The target is the bacterial large ribosomal subunit protein uL24.

Target sequence: MRLKRGDQVQVLAGEDRGKGPAEILRVLHETGHVIVKGVNMQTKHVRRSQEDPKGGVREQEGKVHASNVLMWSDKLKRGVRLRYEVRDGKKVRVGTCGTVFD

Starting nanobody, numbered sequentially along the chain: QVQLVESGGGSVQAGGSLRLSCAASGYTSSIRAMGWFRQAPGKEREGVAALSVYSGRTYYADSVKGRFTVSLDNAKNTVYLQMNSLKPEDTALYYCAAAVVSDVIILSVKSYDYWGQGTQVTVSA

The predicted pose of the binder on its target:
Amino acid sequence: MRLKRGDQVQVLAGEDRGKGPAEILRVLHETGHVIVKGVNMQTKHVRRSQEDPKGGVREQEGKVHASNVLMWSDKLKRGVRLRYEVRDGKKVRVGTCGTVFD
Amino acid sequence: QVQLVESGGGSVQAGGSLRLSCAASGYTSSIRAMGWFRQAPGKEREGVAALSVYSGRTYYADSVKGRFTVSLDNAKNTVYLQMNSLKPEDTALYYCAAAVVSDVIILSVKSYDYWGQGTQVTVSA
């Protein structure tokens, strides 16, 4: 996967379509998903437990398939596609905007 | 590095209304939720009402549903608590709080990282 934790992205689909820049909090490599800050917000009822004696309502980000986000380009103020380039013997990520994202 | 300043507390007779304000400053872009908590003498601090900044949802303790309304003015980074039909059991020190952590249990004291000084609300019979 070309995306990494800490990347800023634009959301392309769903209720959050158009949100950006938004930070990737986690990459789920095995399923091709990401967790994006403030995106796909879910609510879950939390039962009473030793950690939470009163229970309550939890809010957290759900997963987003990586195909539904693009790397944010500050230059273009929108999402851009990435490609790999080799520079100085290292694989780097380069946007269609020309920005190196490593 | 969030600072919270409450205002609007005071004394009122039962059945009356008050509106609390909480102005946030500092790194406010990281705030995920803002809420109101209260503590009566000899009791635990408890969640009253909160708003998720990311989802826009509002949440209320059962004891205040239908009487209290929480709202946010994004332009002023200010959260409000409109308290109607006040009862003597609403008497408490009211705190504004902000959460920046990734997982927020909305009305849980443990989820909130920044706290104001508190503003007293006193409701007489």

All structures and effects on binding described here are computed predictions, not measurements.

## Design 1

What does S55L/I105R/I106N/S108N do to the starting nanobody, our first baseline? In CDR2, S55 hydrogen-bonds to target E59. In CDR3, I105 lies against target G56 and R58, I106 pairs its backbone with V57 and touches E59, and S108 grazes D52.

The result is a far poorer predicted binder, with no reliable placement on the target. Replacing two nonpolar side chains along a target strand may be costly, though no swap is isolated.

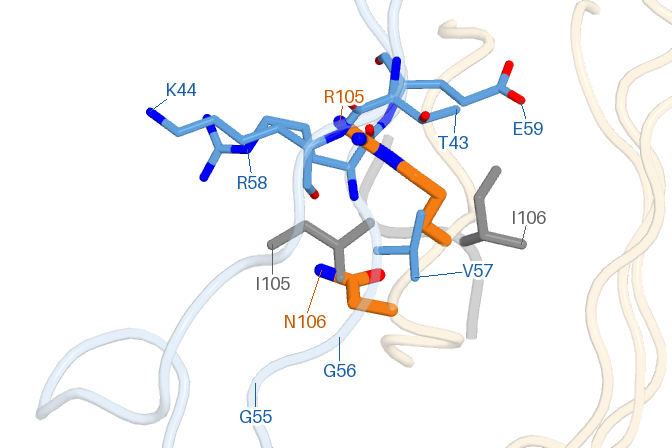
I105R and I106N on the baseline's pose near target G56 to E59, with old side chains gray, new ones orange and the target blue. Here and below, any dashes link polar atoms that lie close in one sampled model; the discussion ignores those that don't recur across predictions.

## Design 2

How does Y54F/S55R/D103E/K110S fare? Y54 rests on target K37, G38 and M41, S55 bonds to E59, D103 forms a salt bridge with R58, and K110 hydrogen-bonds to the backbone of E51.

It ranks worse, and its pose is uncertain. Arginine may be too long to replace serine's close hydrogen bond, but the other swaps could also be responsible.

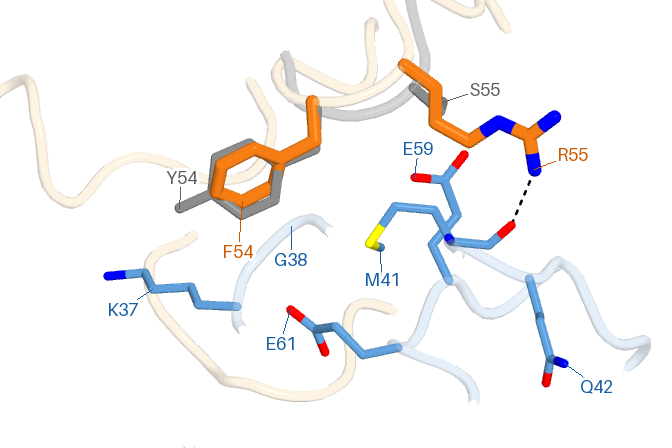
Y54F and S55R near target K37, M41 and E59.

## Design 3

What about S30D/Y54F/D103R? S30, in CDR1, only brushes target K37, while Y54 covers the K37/G38/M41 patch and D103 pairs with R58.

This is a better predicted binder and becomes the baseline. D30 forms a salt bridge with target K37, and F54 keeps the same neighbors without a hydroxyl. R103 lies against target R58 despite their like charges. The new bridge is a plausible source of the gain, but the swaps cannot be credited separately.

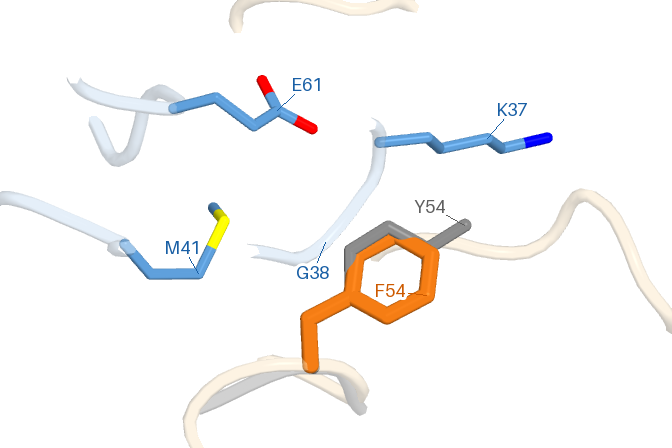
Y54F beside target K37, G38 and M41.

## Design 4

How does CDR2 respond to S52Y/F54Y/R57S/Y59I? Binder S52 and Y59 hydrogen-bond to target E59, and Y59 also touches V57. Binder R57 bridges to E59 and contacts T43, while F54 covers the K37 patch.

The set is predicted to be very harmful, leaving no dependable pose. Removing several partners of target E59 together is a likely cause.

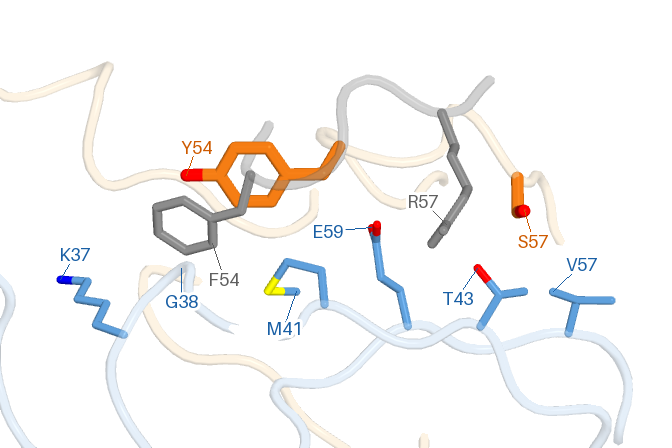
F54Y and R57S near target M41, T43 and E59.

## Design 5

Does I106L matter on its own? I106 shares a backbone hydrogen bond with target V57 and leans on E59.

The swap is predicted to be harmless, ranking about the same, and the baseline keeps isoleucine. L106 preserves both contacts and also reaches target R58. Either nonpolar shape seems to suit the backbone pairing.

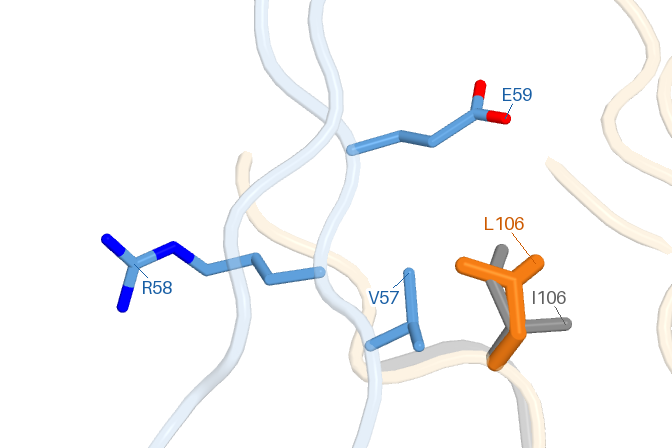
I106L beside target V57, R58 and E59.

## Design 6

What follows from S29T/S52R/I105T? S29 skims target K37, S52 bonds to E59, and I105 now sits against V46, D52 and G56.

The design ranks far worse and cannot be placed with confidence. Arginine may crowd position 52, as tyrosine may have earlier, and threonine offers target V46 less nonpolar surface.

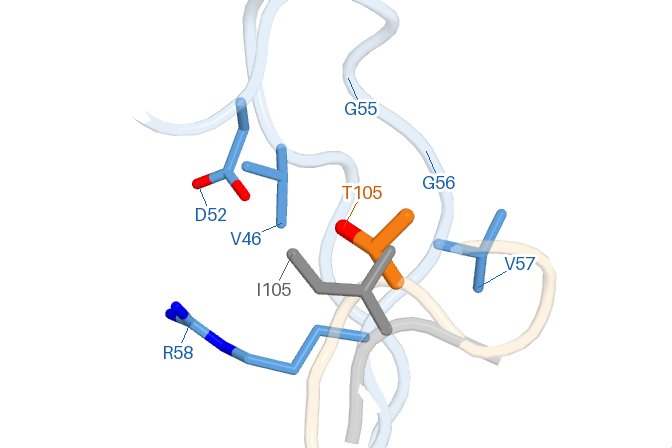
I105T on the baseline's pose near target V46, D52 and G56.

## Design 7

Where does Y59I/R103H/V104I/K110T lead? Y59 contacts target V57 and E59, R103 lies along R58, V104 pairs its backbone with E59, and K110 bonds to the backbone of E51.

It gives a much poorer predicted binder with an unresolved pose. Isoleucine cannot supply Y59's hydrogen bond, and threonine probably lacks lysine's reach, though the blame cannot be divided.

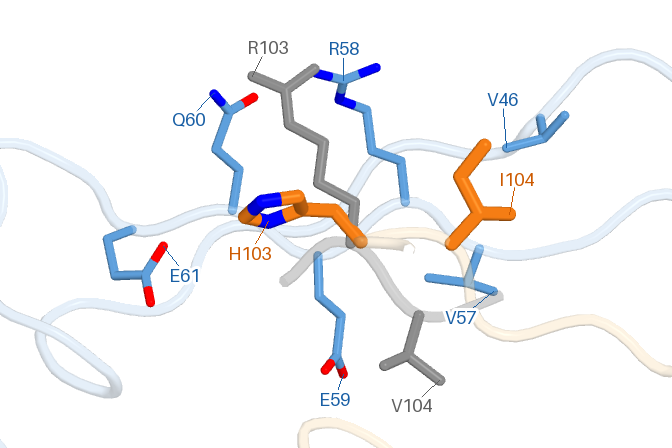
R103H and V104I near target R58, E59 and Q60.

## Design 8

What happens with R32Y, in CDR1, where the arginine forms a salt bridge with target E61?

It ranks better and is carried forward. Y32 hydrogen-bonds to target E61 and lies against K37, M41 and E61. CDR3 also gains hydrogen bonds, from S102 to target E61 and from R103 to Q60 and the backbone of E59. Tyrosine probably suits this site because it keeps a polar partner for E61 while adding a broad contact surface.

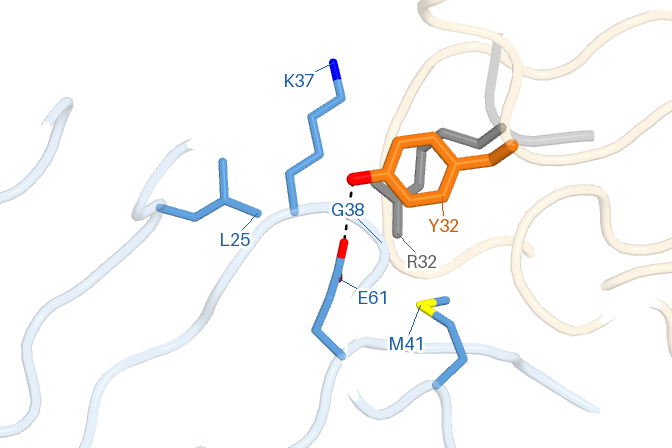
R32Y among target K37, M41 and E61.

## Design 9

How does R57K/S102V/I105F compare? Binder R57 bridges to target E59, touches T43 and bonds to the backbone of M41. S102 bonds to E61, and I105 meets V46, D52 and R58.

These swaps are predicted to be strongly harmful, and no trustworthy pose emerges. Valine lacks the hydroxyl for target E61, lysine offers fewer hydrogen bond donors, and phenylalanine may be too bulky.

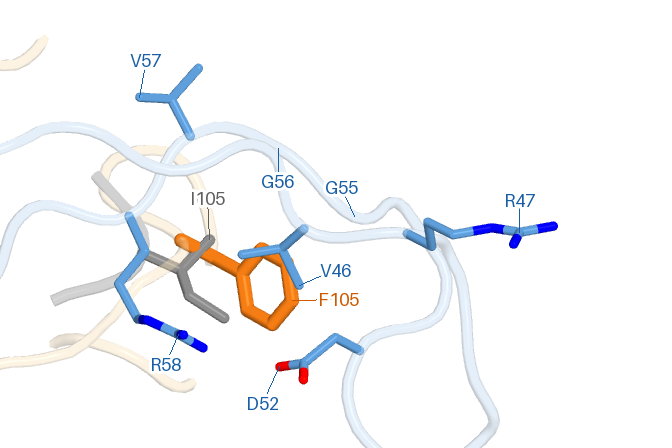
I105F on the baseline's pose near target V46, D52 and R58.

## Design 10

Does D113A change anything, given that this CDR3 aspartate has no lasting target contact?

The ranking is essentially unchanged, and D113 stays in the baseline. Alanine makes no steady contact either, which probably explains the indifference.

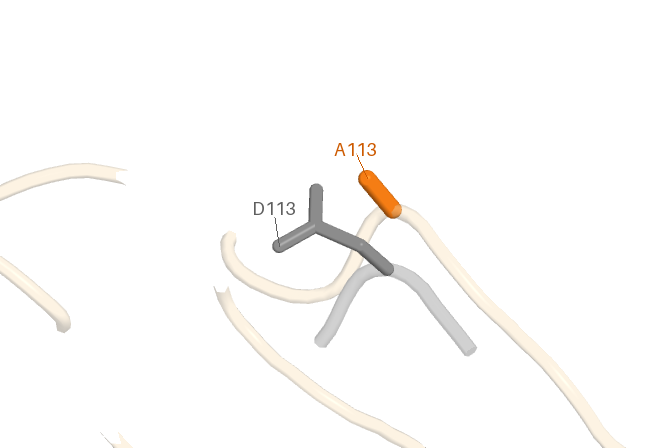
D113A, with no target residue close enough to draw.

## Design 11

What comes of V53I/S55T/V101R/I106L? V53 and V101 have no steady target partners. S55 touches target M41 and bonds to E59, and I106 lies along V57 and E59.

A better predicted binder results, and all these swaps enter the baseline. T55 keeps serine's contacts and presses against target E59, L106 adds R58, and I53 and R101 still make no steady contact. Meanwhile Y32 and F54 lose target M41, and binder R57 loses T43. Since I106L alone made little difference, threonine's added methyl is a candidate, although indirect effects remain possible.

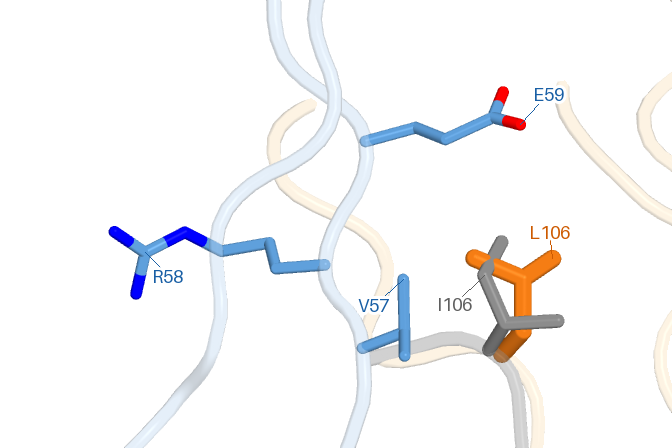
I106L alongside target V57, R58 and E59.

## Design 12

What is the effect of Y59K, where the tyrosine lies on target V57 and E59 and hydrogen-bonds to the latter?

The swap is predicted to be harmful. K59 finds no steady partner, despite the nearby negative charge. Binder R57 picks up a salt bridge with target E59, but L106 loses its backbone bond to V57 and its contacts with R58 and E59. This suggests that the tyrosine also helps hold CDR3 against the target.

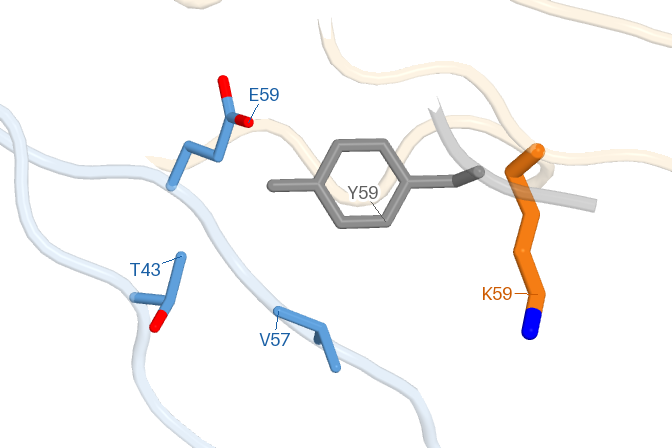
Y59K near target T43, V57 and E59.

## Design 13

How does F54I/Y59P/I105S/L106F perform? F54 covers target K37 and G38, Y59 contacts V57 and E59, I105 touches V46 and R58, and L106 runs along V57 to E59.

It ranks worse. I54 contacts target G38 and M41, and F106 retains the backbone bond, but P59 and S105 only graze the target. K110 loses target E51, while binder R57 regains T43. The reduced contact at 59 and 105 probably contributes.

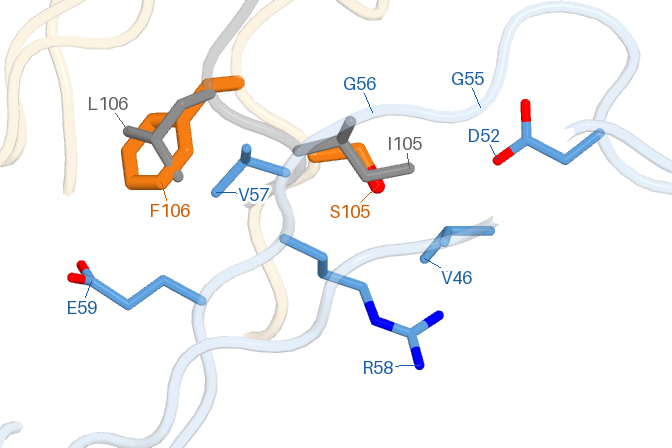
I105S and L106F near target V46, V57, R58 and E59.

## Design 14

What does T55K/S102K/R103Q bring? T55 touches target M41 and bonds to E59, S102 bonds to E61, and R103 lies along R58 and bonds to Q60.

This is a far poorer predicted binder, without a credible pose. Lysines complement the target's glutamates in charge, but may not fit where short hydroxyl side chains sat. R103Q could contribute too.

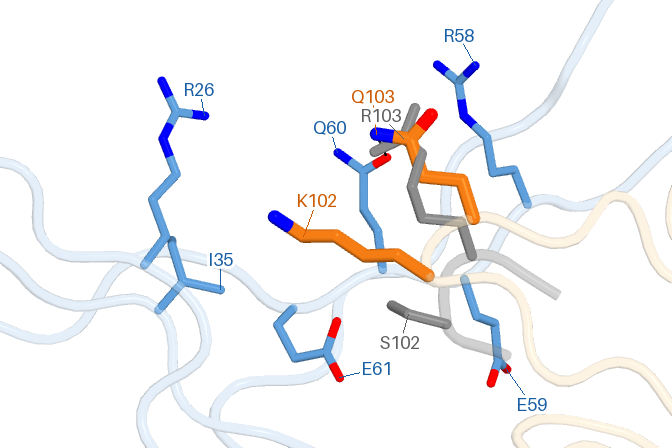
R103Q and S102K near target R58, Q60 and E61.

## Design 15

And D30T/F54L/L106T? D30 bridges to target K37, F54 rests on K37 and G38, and L106 pairs with V57 while touching R58 and E59.

The design ranks much worse, and the pose shifts. T30 has no steady contact, L54 touches target K37 and M41, and T106 bonds to D52 and the backbone of G55 instead. Y32 loses target K37 and E61. New contacts, including an R103 salt bridge to target E61, apparently cannot replace the lost anchors.

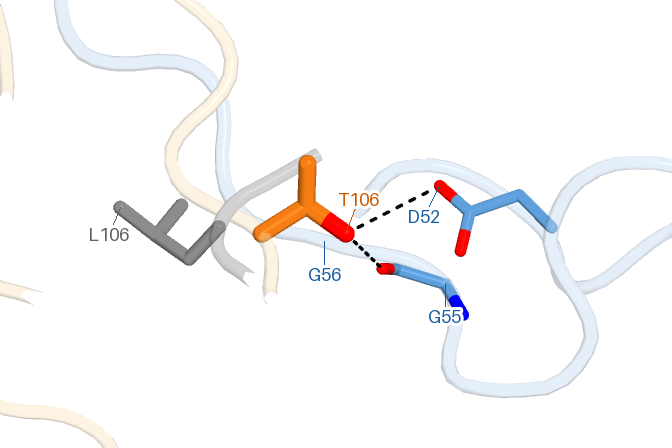
L106T near target D52, G55 and G56, with the old binder laid onto the new pose.

## Design 16

What results from Y32D/T55R/S102E/I105Q? Y32 touches target K37 and, like S102, bonds to E61. T55 bonds to E59, and I105 meets V46 and R58.

The combination is predicted to be very harmful, and its placement is unreliable. Two acidic side chains probably repel target E61, while the other swaps give up a compact hydroxyl and a nonpolar contact.

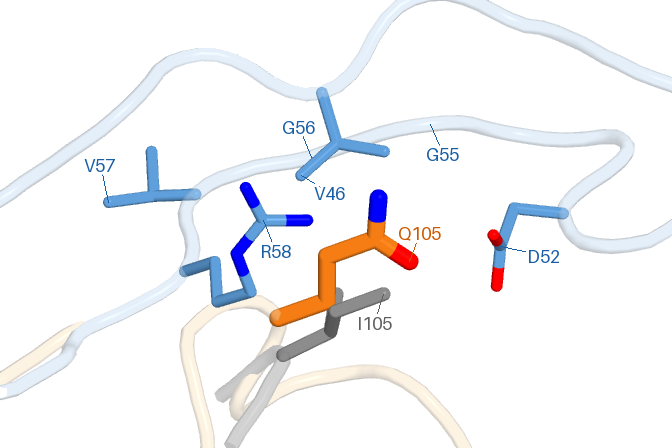
I105Q on the baseline's pose near target V46 and R58.

## What the target wants

Design 11 is the best overall, a far better predicted binder than the start, with a confidently modelled interface. It carries S30D/R32Y/V53I/Y54F/S55T/V101R/D103R/I106L.

Final sequence: QVQLVESGGGSVQAGGSLRLSCAASGYTSDIYAMGWFRQAPGKEREGVAALSIFTGRTYYADSVKGRFTVSLDNAKNTVYLQMNSLKPEDTALYYCAAAVRSRVILLSVKSYDYWGQGTQVTVSA

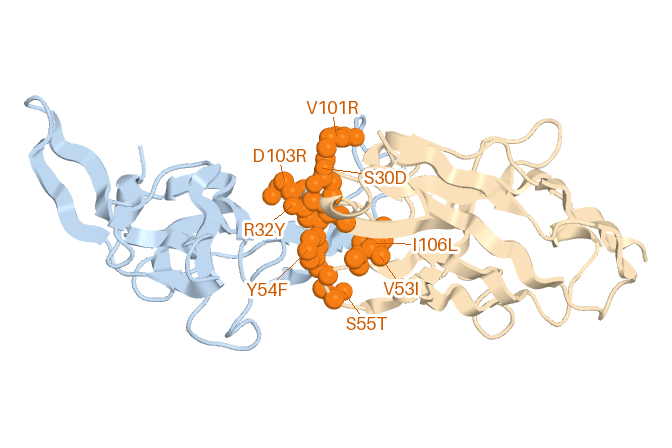
The final complex, with the target pale blue, the binder pale orange and the changed side chains as orange spheres.

The predictions favor a binder that pairs the backbone of positions 104 and 106 with the target's V57 to E59 strand. Isoleucine at 105 and leucine or isoleucine at 106 provide nonpolar cover, R103 lies along target R58 and bonds to Q60, and K110 reaches the backbone of E51.

The target's glutamates appear to prefer hydroxyls: binder S52, T55 and Y59 for E59, and Y32 and S102 for E61. Target K37 is met by an acid at 30 and aromatic rings at 32 and 54. Single swaps directly support the tyrosines at 32 and 59, while most other preferences are inferred from combinations.

The predictions argue against losing Y59, putting long or bulky side chains at 52, 55 or 102, making 105 or 106 polar, and placing acids beside target E61. Opposite charge alone does not appear to be enough, since tyrosine ranks better than a positive residue at both 32 and 59.